The surface this nanobody covers on its target, a PIN domain-containing protein from Burkholderia, is built mostly from helices and loops. It combines a hydrophobic patch of leucine, alanine and valine side chains, a loop with accessible backbone, and an acidic rim.

Target sequence: MKLLLDTRLLLWAAAGAAELPARAGALIEDPACTPLFSIASLWEIVITRGLDRDDFQVDPNVLRRNLLDDGYMELPITSAHALAVEQLPSIHRDPFDRLLVAQAISKGITLLTHDPAVARYPGPIRHV

Starting nanobody: QVQLVESGGGLVQPGGSLRLSCAASGFSRYILPLNWVRQPPGKGLEWVSGISGRTGRSTYADSVEGRFTIIRDNDKKMVYLQMTSLKTEDTAVYYCARYGLKGRKLSFSHEGQGTQVTVSS

Co-folded model of the target and the binder:
């Protein structure tokens, strides 16, 4: 089963953060499941990275390589995904989350999220 | 709590070999990805190698690929960095690191003092 992670779950999983819900961790580790990350999440991470220079920050190229080598699949963005965002109800304003929802609907891939606002969208969304 | 302790550094001649060790404990339900990072004299930290938690696949910086091998032994809770064909530019303090997260910012988090590798004639 293919599981698209939202950006927060992706970061929690990559970091091994205590905030990662146990059910999400079990799904990511399940050999029957294939975790996916969107280019939209990488883009969000790049933007966020540029705001603070105090820490030794992970190069997003290194993160991407390590995710791929850890068995994650990369989900590219198509024009169909981007244009489909306009069809979504106005539940919240996060453009990265809304793009992830549009991708999940367009591809028939389950989007995994801990965010109750994201879980309110129509589509193949699993709230964990 | 995750604990990472490095050892195995030393003085070696160019072309020599060393094996660094990282004792890794405090992992709970799943095997986290682990990394080696290094700090050359007077420079910032740079990533060297990583080993995935899910598949055990390894990745390498271009500068060390073909010369270094990262190895994970889950039974002994150890990660190693086998270094061969060492060069003077490999001189650095080497750290075992995991990803750390502050808010939405991803960083390398190293917990130990590191281990010094010096490659010199």
């Amino acid at each position: 089963m293919k599981l698209l992670l939202d950006t927060r779950l992706l970061l929690w999983a990559a970091a091994g953060a205590a905030e990662l819900p146990a059910r999400a961790g079990a799904l990511i580790e399940d050999p029957a499941c294939t975790p996916l990350f969107s280019i939209a999440s990488l883009w969000e991470i790049v933007i966020t990275r540029g705001l603070d220079r105090d820490d030794f920050q992970v190069d997003p190229n290194v993160l991407r390589r390590n995710l791929l080598d850890d068995g994650y699949m990369e989900l590219p963005i198509t024009s169909a995904h981007a244009l489909a965002v306009e069809q979504l109800p106005s539940i919240h304003r996060d453009p990265f989350d809304r793009l992830l929802v549009a991708q999940a609907i367009s591809k028939g891939i389950t989007l995994l999220t801990h965010d109750p606002a994201v879980a309110r969208y129509p589509g193949p969304i699993r709230h964990v | 709590q995750v604990q990472l302790v490095e050892s195995g550094g030393g003085l070696v001649q160019p072309g020599g070999s060393l094996r660094l060790s990282c004792a890794a404990s405090g992992f709970s339900r799943y095997i986290l990805p682990l990394n080696w990072v290094r700090q050359p004299p007077g420079k910032g930290l740079e990533w060297v190698s990583g080993i995935s938690g899910r598949t055990g696949r390894s990745t390498y910086a271009d500068s060390v690929e073909g010369r270094f091998t990262i190895i994970r032994d889950n039974d002994k809770k150890m990660v190693y960095l086998q270094m061969t064909s060492l060069k003077t530019e490999d001189t650095a303090v080497y750290y075992c690191a995991r990803y750390g997260l502050k808010g939405r910012k991803l960083s390398f988090s190293h917990e130990g003092q590191g281990t010094q590798v010096t490659v010199s004639s």

All structures and effects of sequence changes here are computed predictions, not measurements. Residues are numbered sequentially along each chain, without an antibody scheme.

At the start, the binder's CDR3 loop lays Y99, L101 and L106 on the hydrophobic patch, while CDR2 gathers around target D69 and D70. Each mutant is made from the running best and compared with it, beginning with this design.

The first mutant combines L32I, N35D, S52G and T59V, and predicted affinity falls. Originally, binder L32 rests on target G16, S52 on target D70, and T59 hydrogen-bonds to target N66, which binder N35 grazes. Valine cannot make that hydrogen bond, but the mutant has no reliable placement on the target, so the cause remains open.

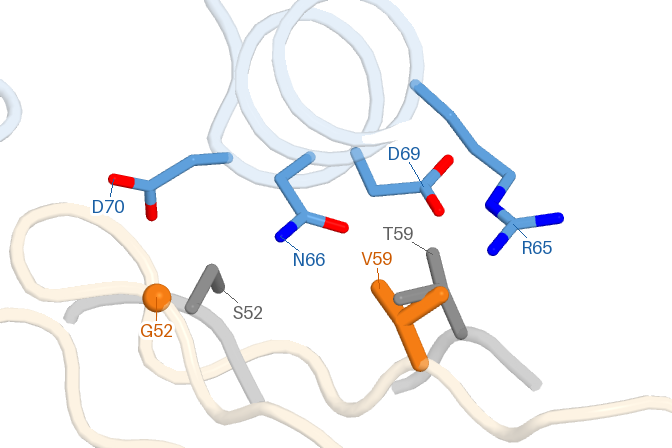
T59V and S52G near target R65, N66, D69 and D70, with old side chains gray, new ones orange and target residues blue. In every panel, a dashed line is a polar contact in that particular model; the description keeps to bonds found in a majority of the models.

Y30S, in CDR1, leaves predicted affinity about the same. The tyrosine lies against target E29, and serine keeps that contact while adding a hydrogen bond through its backbone. The aromatic ring seems dispensable here, but without a gain the replacement is not kept.

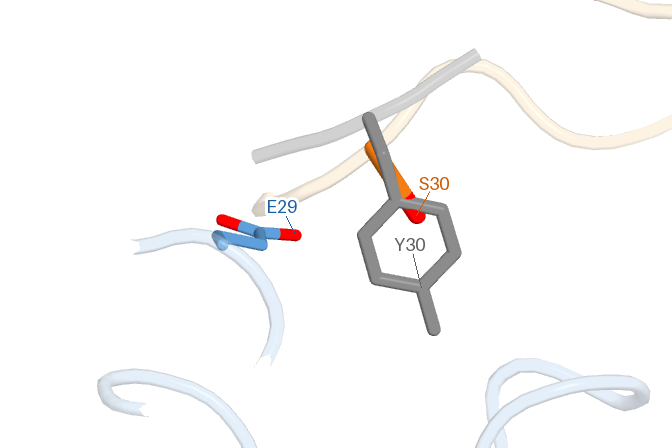
Y30S beside target E29, with the old binder laid onto the new pose.

With R57K in CDR2, predicted affinity holds steady. Arginine leans on target D69; lysine does too, and also forms a salt bridge with it. Either positive side chain appears to suit this acidic spot, and the running best keeps its arginine.

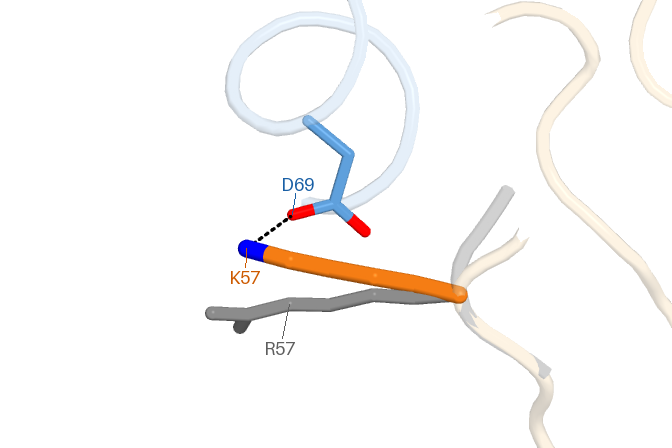
R57K beside target D69, with the old binder superimposed on the new pose.

Predicted affinity falls with Y99R in CDR3. The tyrosine does two jobs, covering target A14, A15 and V58 and hydrogen-bonding to target N66. The arginine mutant cannot be placed with confidence. A likely explanation is that a charged group is costly to bury against these nonpolar residues.

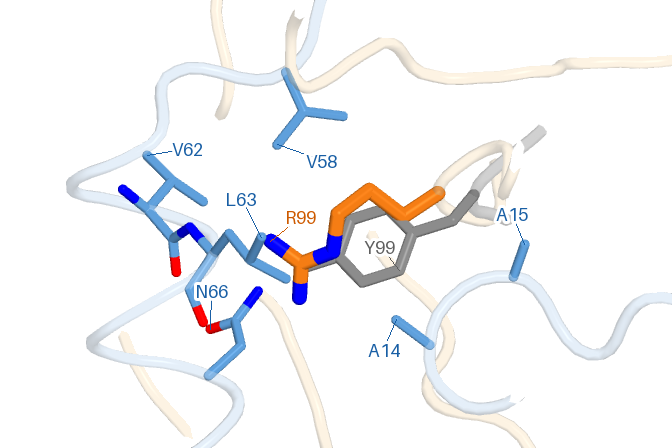
Y99R laid onto the earlier design's pose, among target A14, A15, V58 and N66.

Next comes P33M, at the end of CDR1, and predicted affinity rises. Proline only brushes target A14, whereas methionine reaches target N66. Binder Y30 also gains contacts with target A13, I28 and D70, although a few others disappear, including binder W47 on target V62. A longer, flexible side chain probably fills space that proline leaves empty. This mutant becomes the running best.

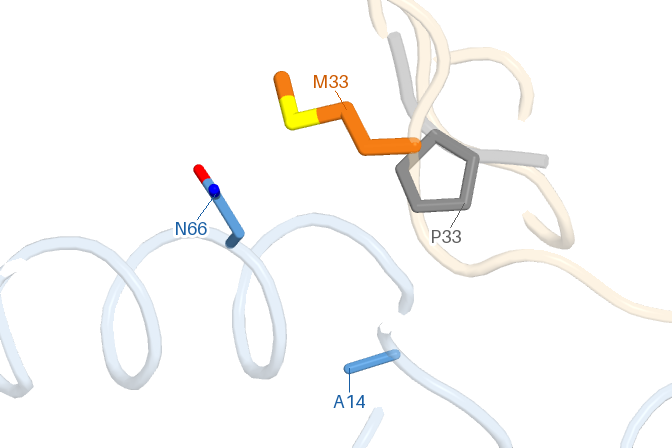
P33M with target A14 and N66.

When R57T, R98E, Y99F and L106E are made together, predicted affinity falls sharply. No dependable pose emerges, so only the old contacts offer clues. Threonine cannot keep binder R57's salt bridge to target D69, phenylalanine lacks the hydroxyl for bonding to target N66, and L106E puts a charge where leucine met target L11, V58 and L63. Binder R98 had only skimmed target A15. The shares of blame cannot be separated.

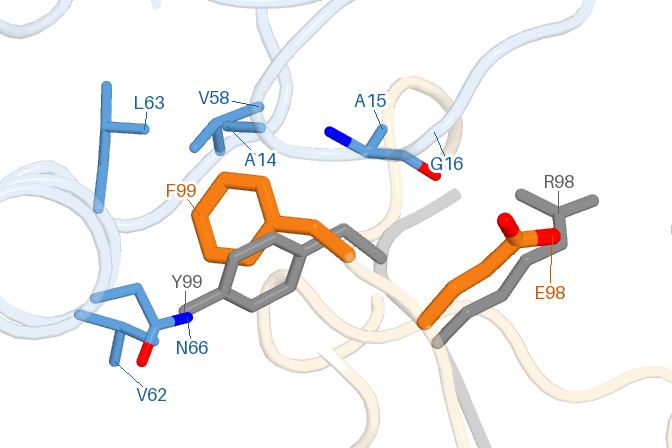
Y99F and R98E near target A14, A15, V58 and N66.

Y30N, M33L, K105D and F108M together produce no clear change in predicted affinity. Asparagine keeps target E29 but gives up the tyrosine's other partners. Leucine still meets target N66, aspartate stays against target R49, and methionine preserves the backbone hydrogen bond to target F56. These positions look tolerant, though gains and losses could be cancelling. The running best stands.

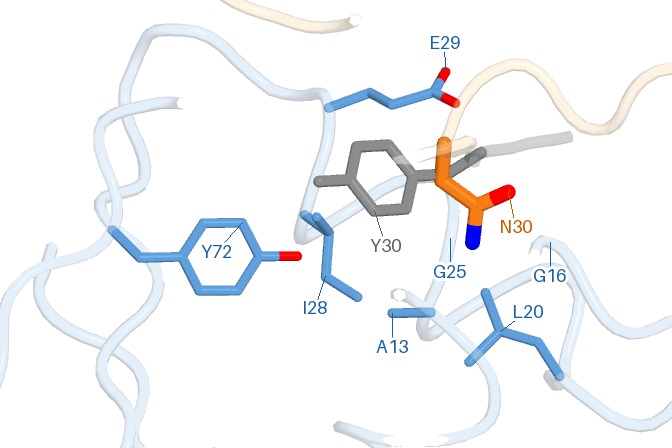
Y30N with target A13, I28, E29 and Y72.

L106Q alone, in CDR3, makes predicted affinity fall steeply. Leucine nestles among target L11, V58 and L63, while its backbone pairs with that of V58. Glutamine makes only glancing contacts and loses the backbone hydrogen bond. The two side chains are similar in size, which suggests that this site needs hydrophobic character, perhaps also to hold the backbone in register.

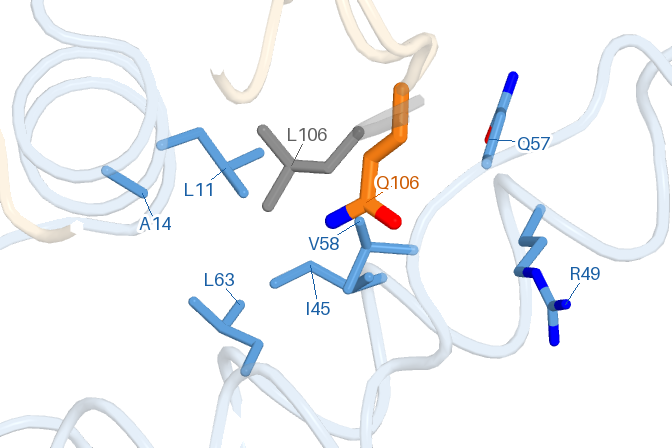
L106Q among target L11, I45, V58 and L63.

For the mutant carrying Y30E, L101D and S107I, predicted affinity falls. Glutamate retains just a trace of the tyrosine's contacts, beside the like-charged target E29. Aspartate hydrogen-bonds to target W12 but loses the leucine's contact with target L11. Isoleucine gains packing on target F56 and Q57, so the two new acids are the likelier culprits, though neither is tested alone.

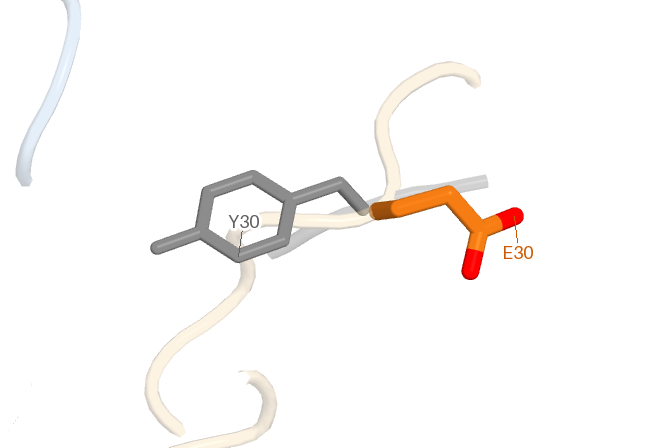
Y30E, with the old binder laid onto the new pose.

I31K, R57K, K105L and S107I arrive together, and predicted affinity rises. In CDR3, leucine keeps target R49 and adds target Q57, while isoleucine settles on target D54 and F56 where serine hardly made contact. Binder N35 gains a hydrogen bond to target N66. In exchange, binder position 31 leaves target A15 and G16, and position 57 loses its salt bridge. Fuller packing along the target's loop may outweigh those losses. All four replacements enter the running best.

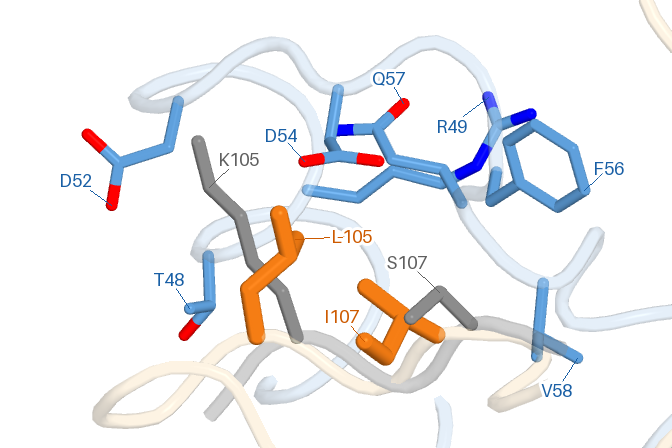
K105L and S107I with target R49, D54, F56 and Q57.

On its own, S52G leaves predicted affinity essentially level. Serine's hydrogen bond and packing with target D70 go, but binder T55 picks up hydrogen bonds to that aspartate, and binder R54 reaches target Y72. The rest of CDR2 apparently compensates. The running best is unchanged.

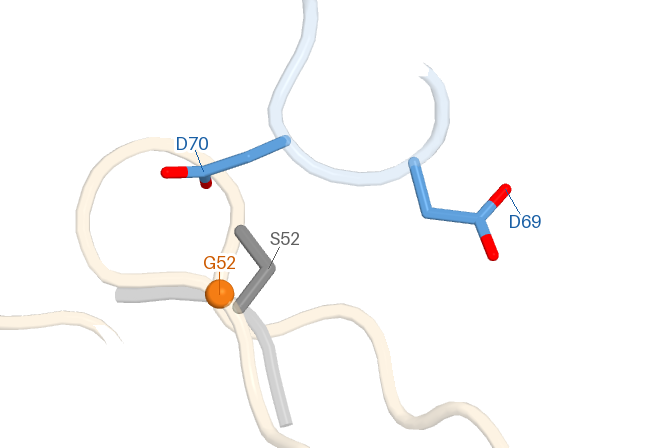
S52G next to target D69 and D70.

A large fall in predicted affinity accompanies L32S, K57H and L101V. Serine loses the leucine's faint contact with target A15 and G16, histidine stays on target D69, and valine keeps target L11 while trading A15 for W12. Elsewhere, binder M33 and S52 stop packing against target D70, and binder N35 loses its bond to target N66. These indirect losses may matter, since the local changes hardly explain so large an effect.

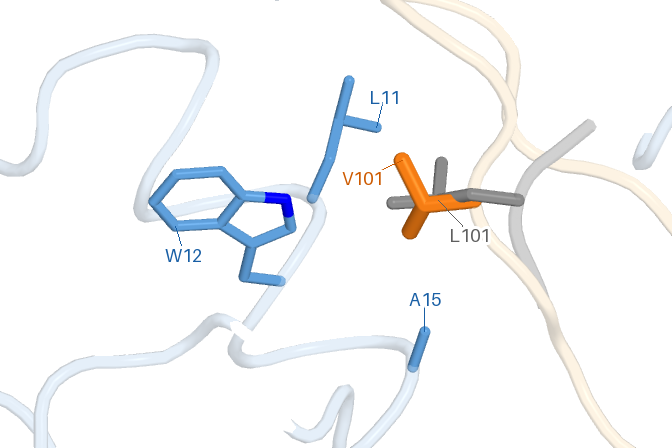
L101V with target L11, W12 and A15.

T59H, just past CDR2, makes little difference to predicted affinity. Threonine hydrogen-bonds to target N66 and touches D69; histidine instead bonds to target D69 and touches R65. One polar arrangement seems to substitute for another, and threonine stays.

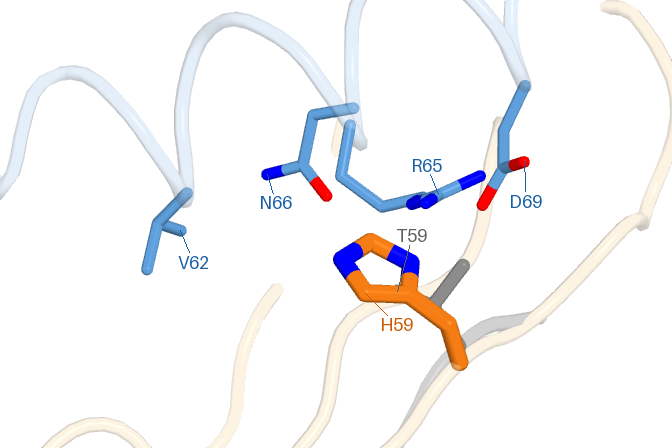
T59H near target R65, N66 and D69.

Predicted affinity is about unchanged by R104S in CDR3. Arginine rests against target T48, whereas serine hydrogen-bonds to target R8. That such different side chains fare alike suggests this position contributes little, and the replacement is not carried forward.

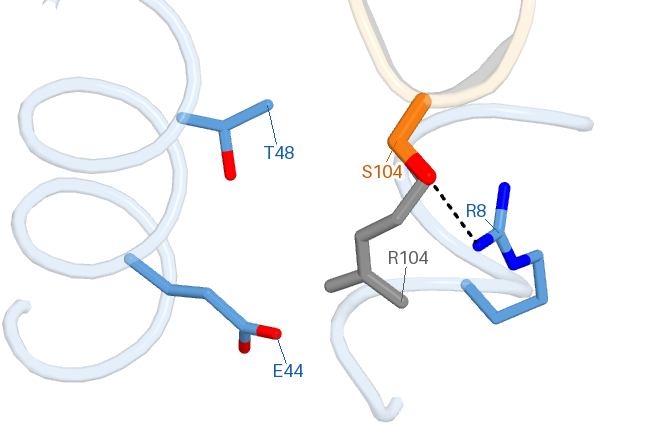
R104S with target R8, E44 and T48.

With R29Y, M33R, R104H and F108L, predicted affinity falls a long way. Binder M33 had been lying against target A14, N66 and D70. Arginine forms a salt bridge to D70 but leaves A14, and hydrogen bonds from binder N35 and the R54 backbone vanish. The new tyrosine and histidine make little contact, while leucine keeps the backbone bond to target F56. Arginine may disturb its neighbours, though its effect is not isolated. A new salt bridge does not guarantee a gain.

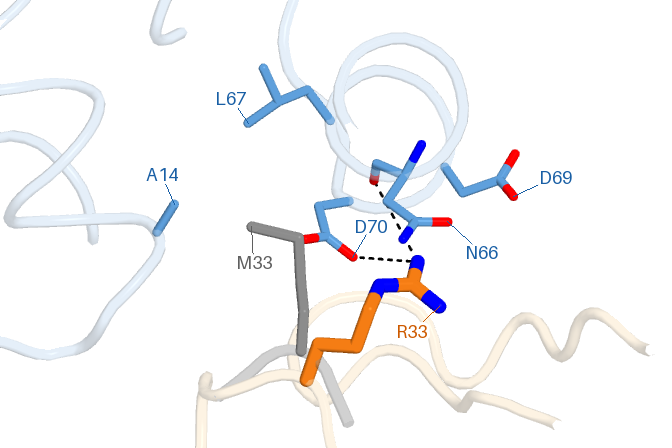
M33R among target A14, N66 and D70.

The single replacement K57F brings a fall in predicted affinity. Phenylalanine keeps the lysine's contact with target D69 and adds R65, yet binder M33, N35 and W47 lose contacts with target D70, N66 and V62 respectively. The ring may shift the binder along this helix, and it also removes a positive charge beside the acidic rim.

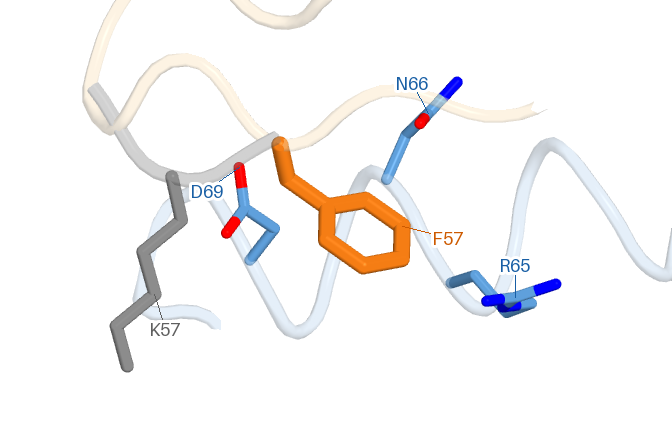
K57F beside target R65, N66 and D69.

Combining S52G and G53Y in CDR2 with G100A in CDR3 makes predicted affinity rise. Tyrosine keeps the backbone hydrogen bond to target D70, and alanine, like glycine, only grazes target A15. Binder R29 gains a salt bridge to target E29. Binder R54 and T55 gain contacts as serine's bond to D70 goes, but they did so with S52G alone, to no benefit. The contacts do not clearly explain the rise; replacing two glycines might stiffen the loops. This mutant is the new running best.

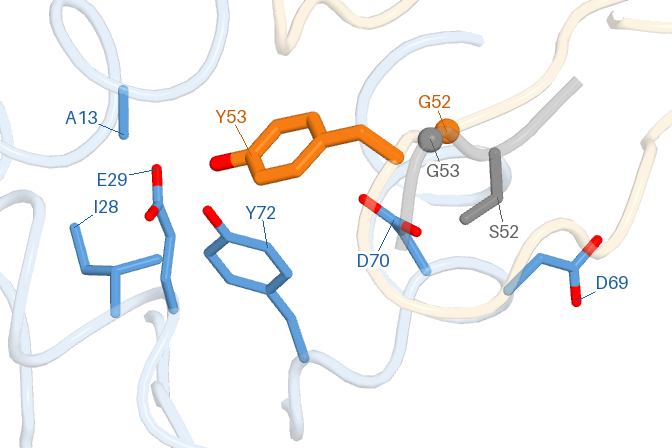
G53Y and S52G with target E29, D69, D70 and Y72.

Under K31F, K57L, L106Q and S109N, predicted affinity falls markedly. Phenylalanine forfeits binder K31's salt bridge to target E29. Glutamine keeps target L11 and V58, including the backbone bond, but loses L63. Leucine still meets target D69, and position 109 remains at the fringe of target F56. Given its effect alone, L106Q is the leading suspect, and the loss of two positive charges may add to it.

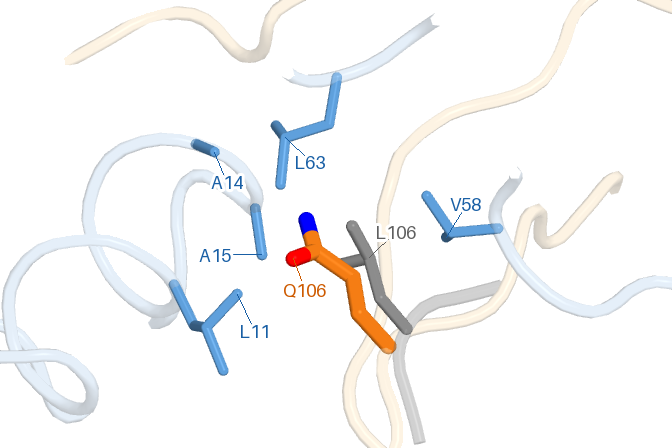
L106Q with target L11, A14, V58 and L63.

The best design overall carries I31K, P33M, S52G, G53Y, R57K, G100A, K105L and S107I. Its predicted affinity is far above that of the start, and its interface is modelled with confidence.

Final nanobody: QVQLVESGGGLVQPGGSLRLSCAASGFSRYKLMLNWVRQPPGKGLEWVSGIGYRTGKSTYADSVEGRFTIIRDNDKKMVYLQMTSLKTEDTAVYYCARYALKGRLLIFSHEGQGTQVTVSS

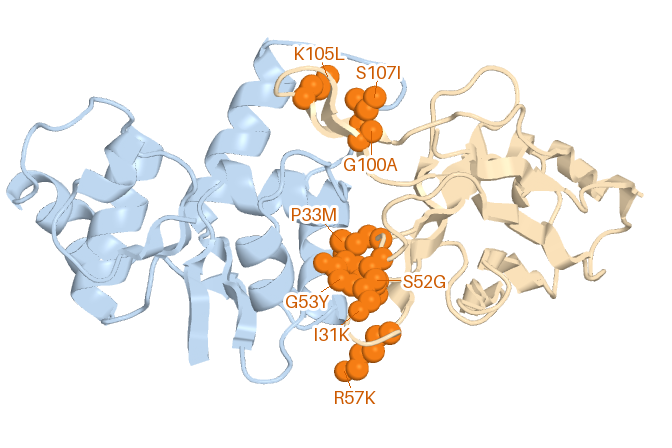
The whole final complex, with the target pale blue, the binder pale orange and side chains that differ from the start as orange spheres.

The predictions favor a binder anchored on the hydrophobic patch. Binder position 106 does best as leucine, against target L11, V58 and L63, and position 99 as tyrosine, which combines nonpolar packing with a hydrogen bond to target N66. Position 33 benefits from a sizeable nonpolar side chain such as methionine. The backbones of binder 106 and 108 pair with target V58 and F56, and hydrophobic residues at binder 105 and 107 extend the contact along that loop, although their benefit is seen only in combination.

At the acidic rim, the predictions favor hydrogen bonds from binder residues 53 to 55 to target D69 and D70, with lysine or arginine at binder 57. The best design also sets positive charges opposite target E29. Binder positions 30, 52, 59 and 104 allow some variation. The replacements to avoid are polar or charged residues at 106, arginine at 99 and phenylalanine at 57, and, on the weaker evidence of combined mutants, arginine at 33 and acids at 30 or 101.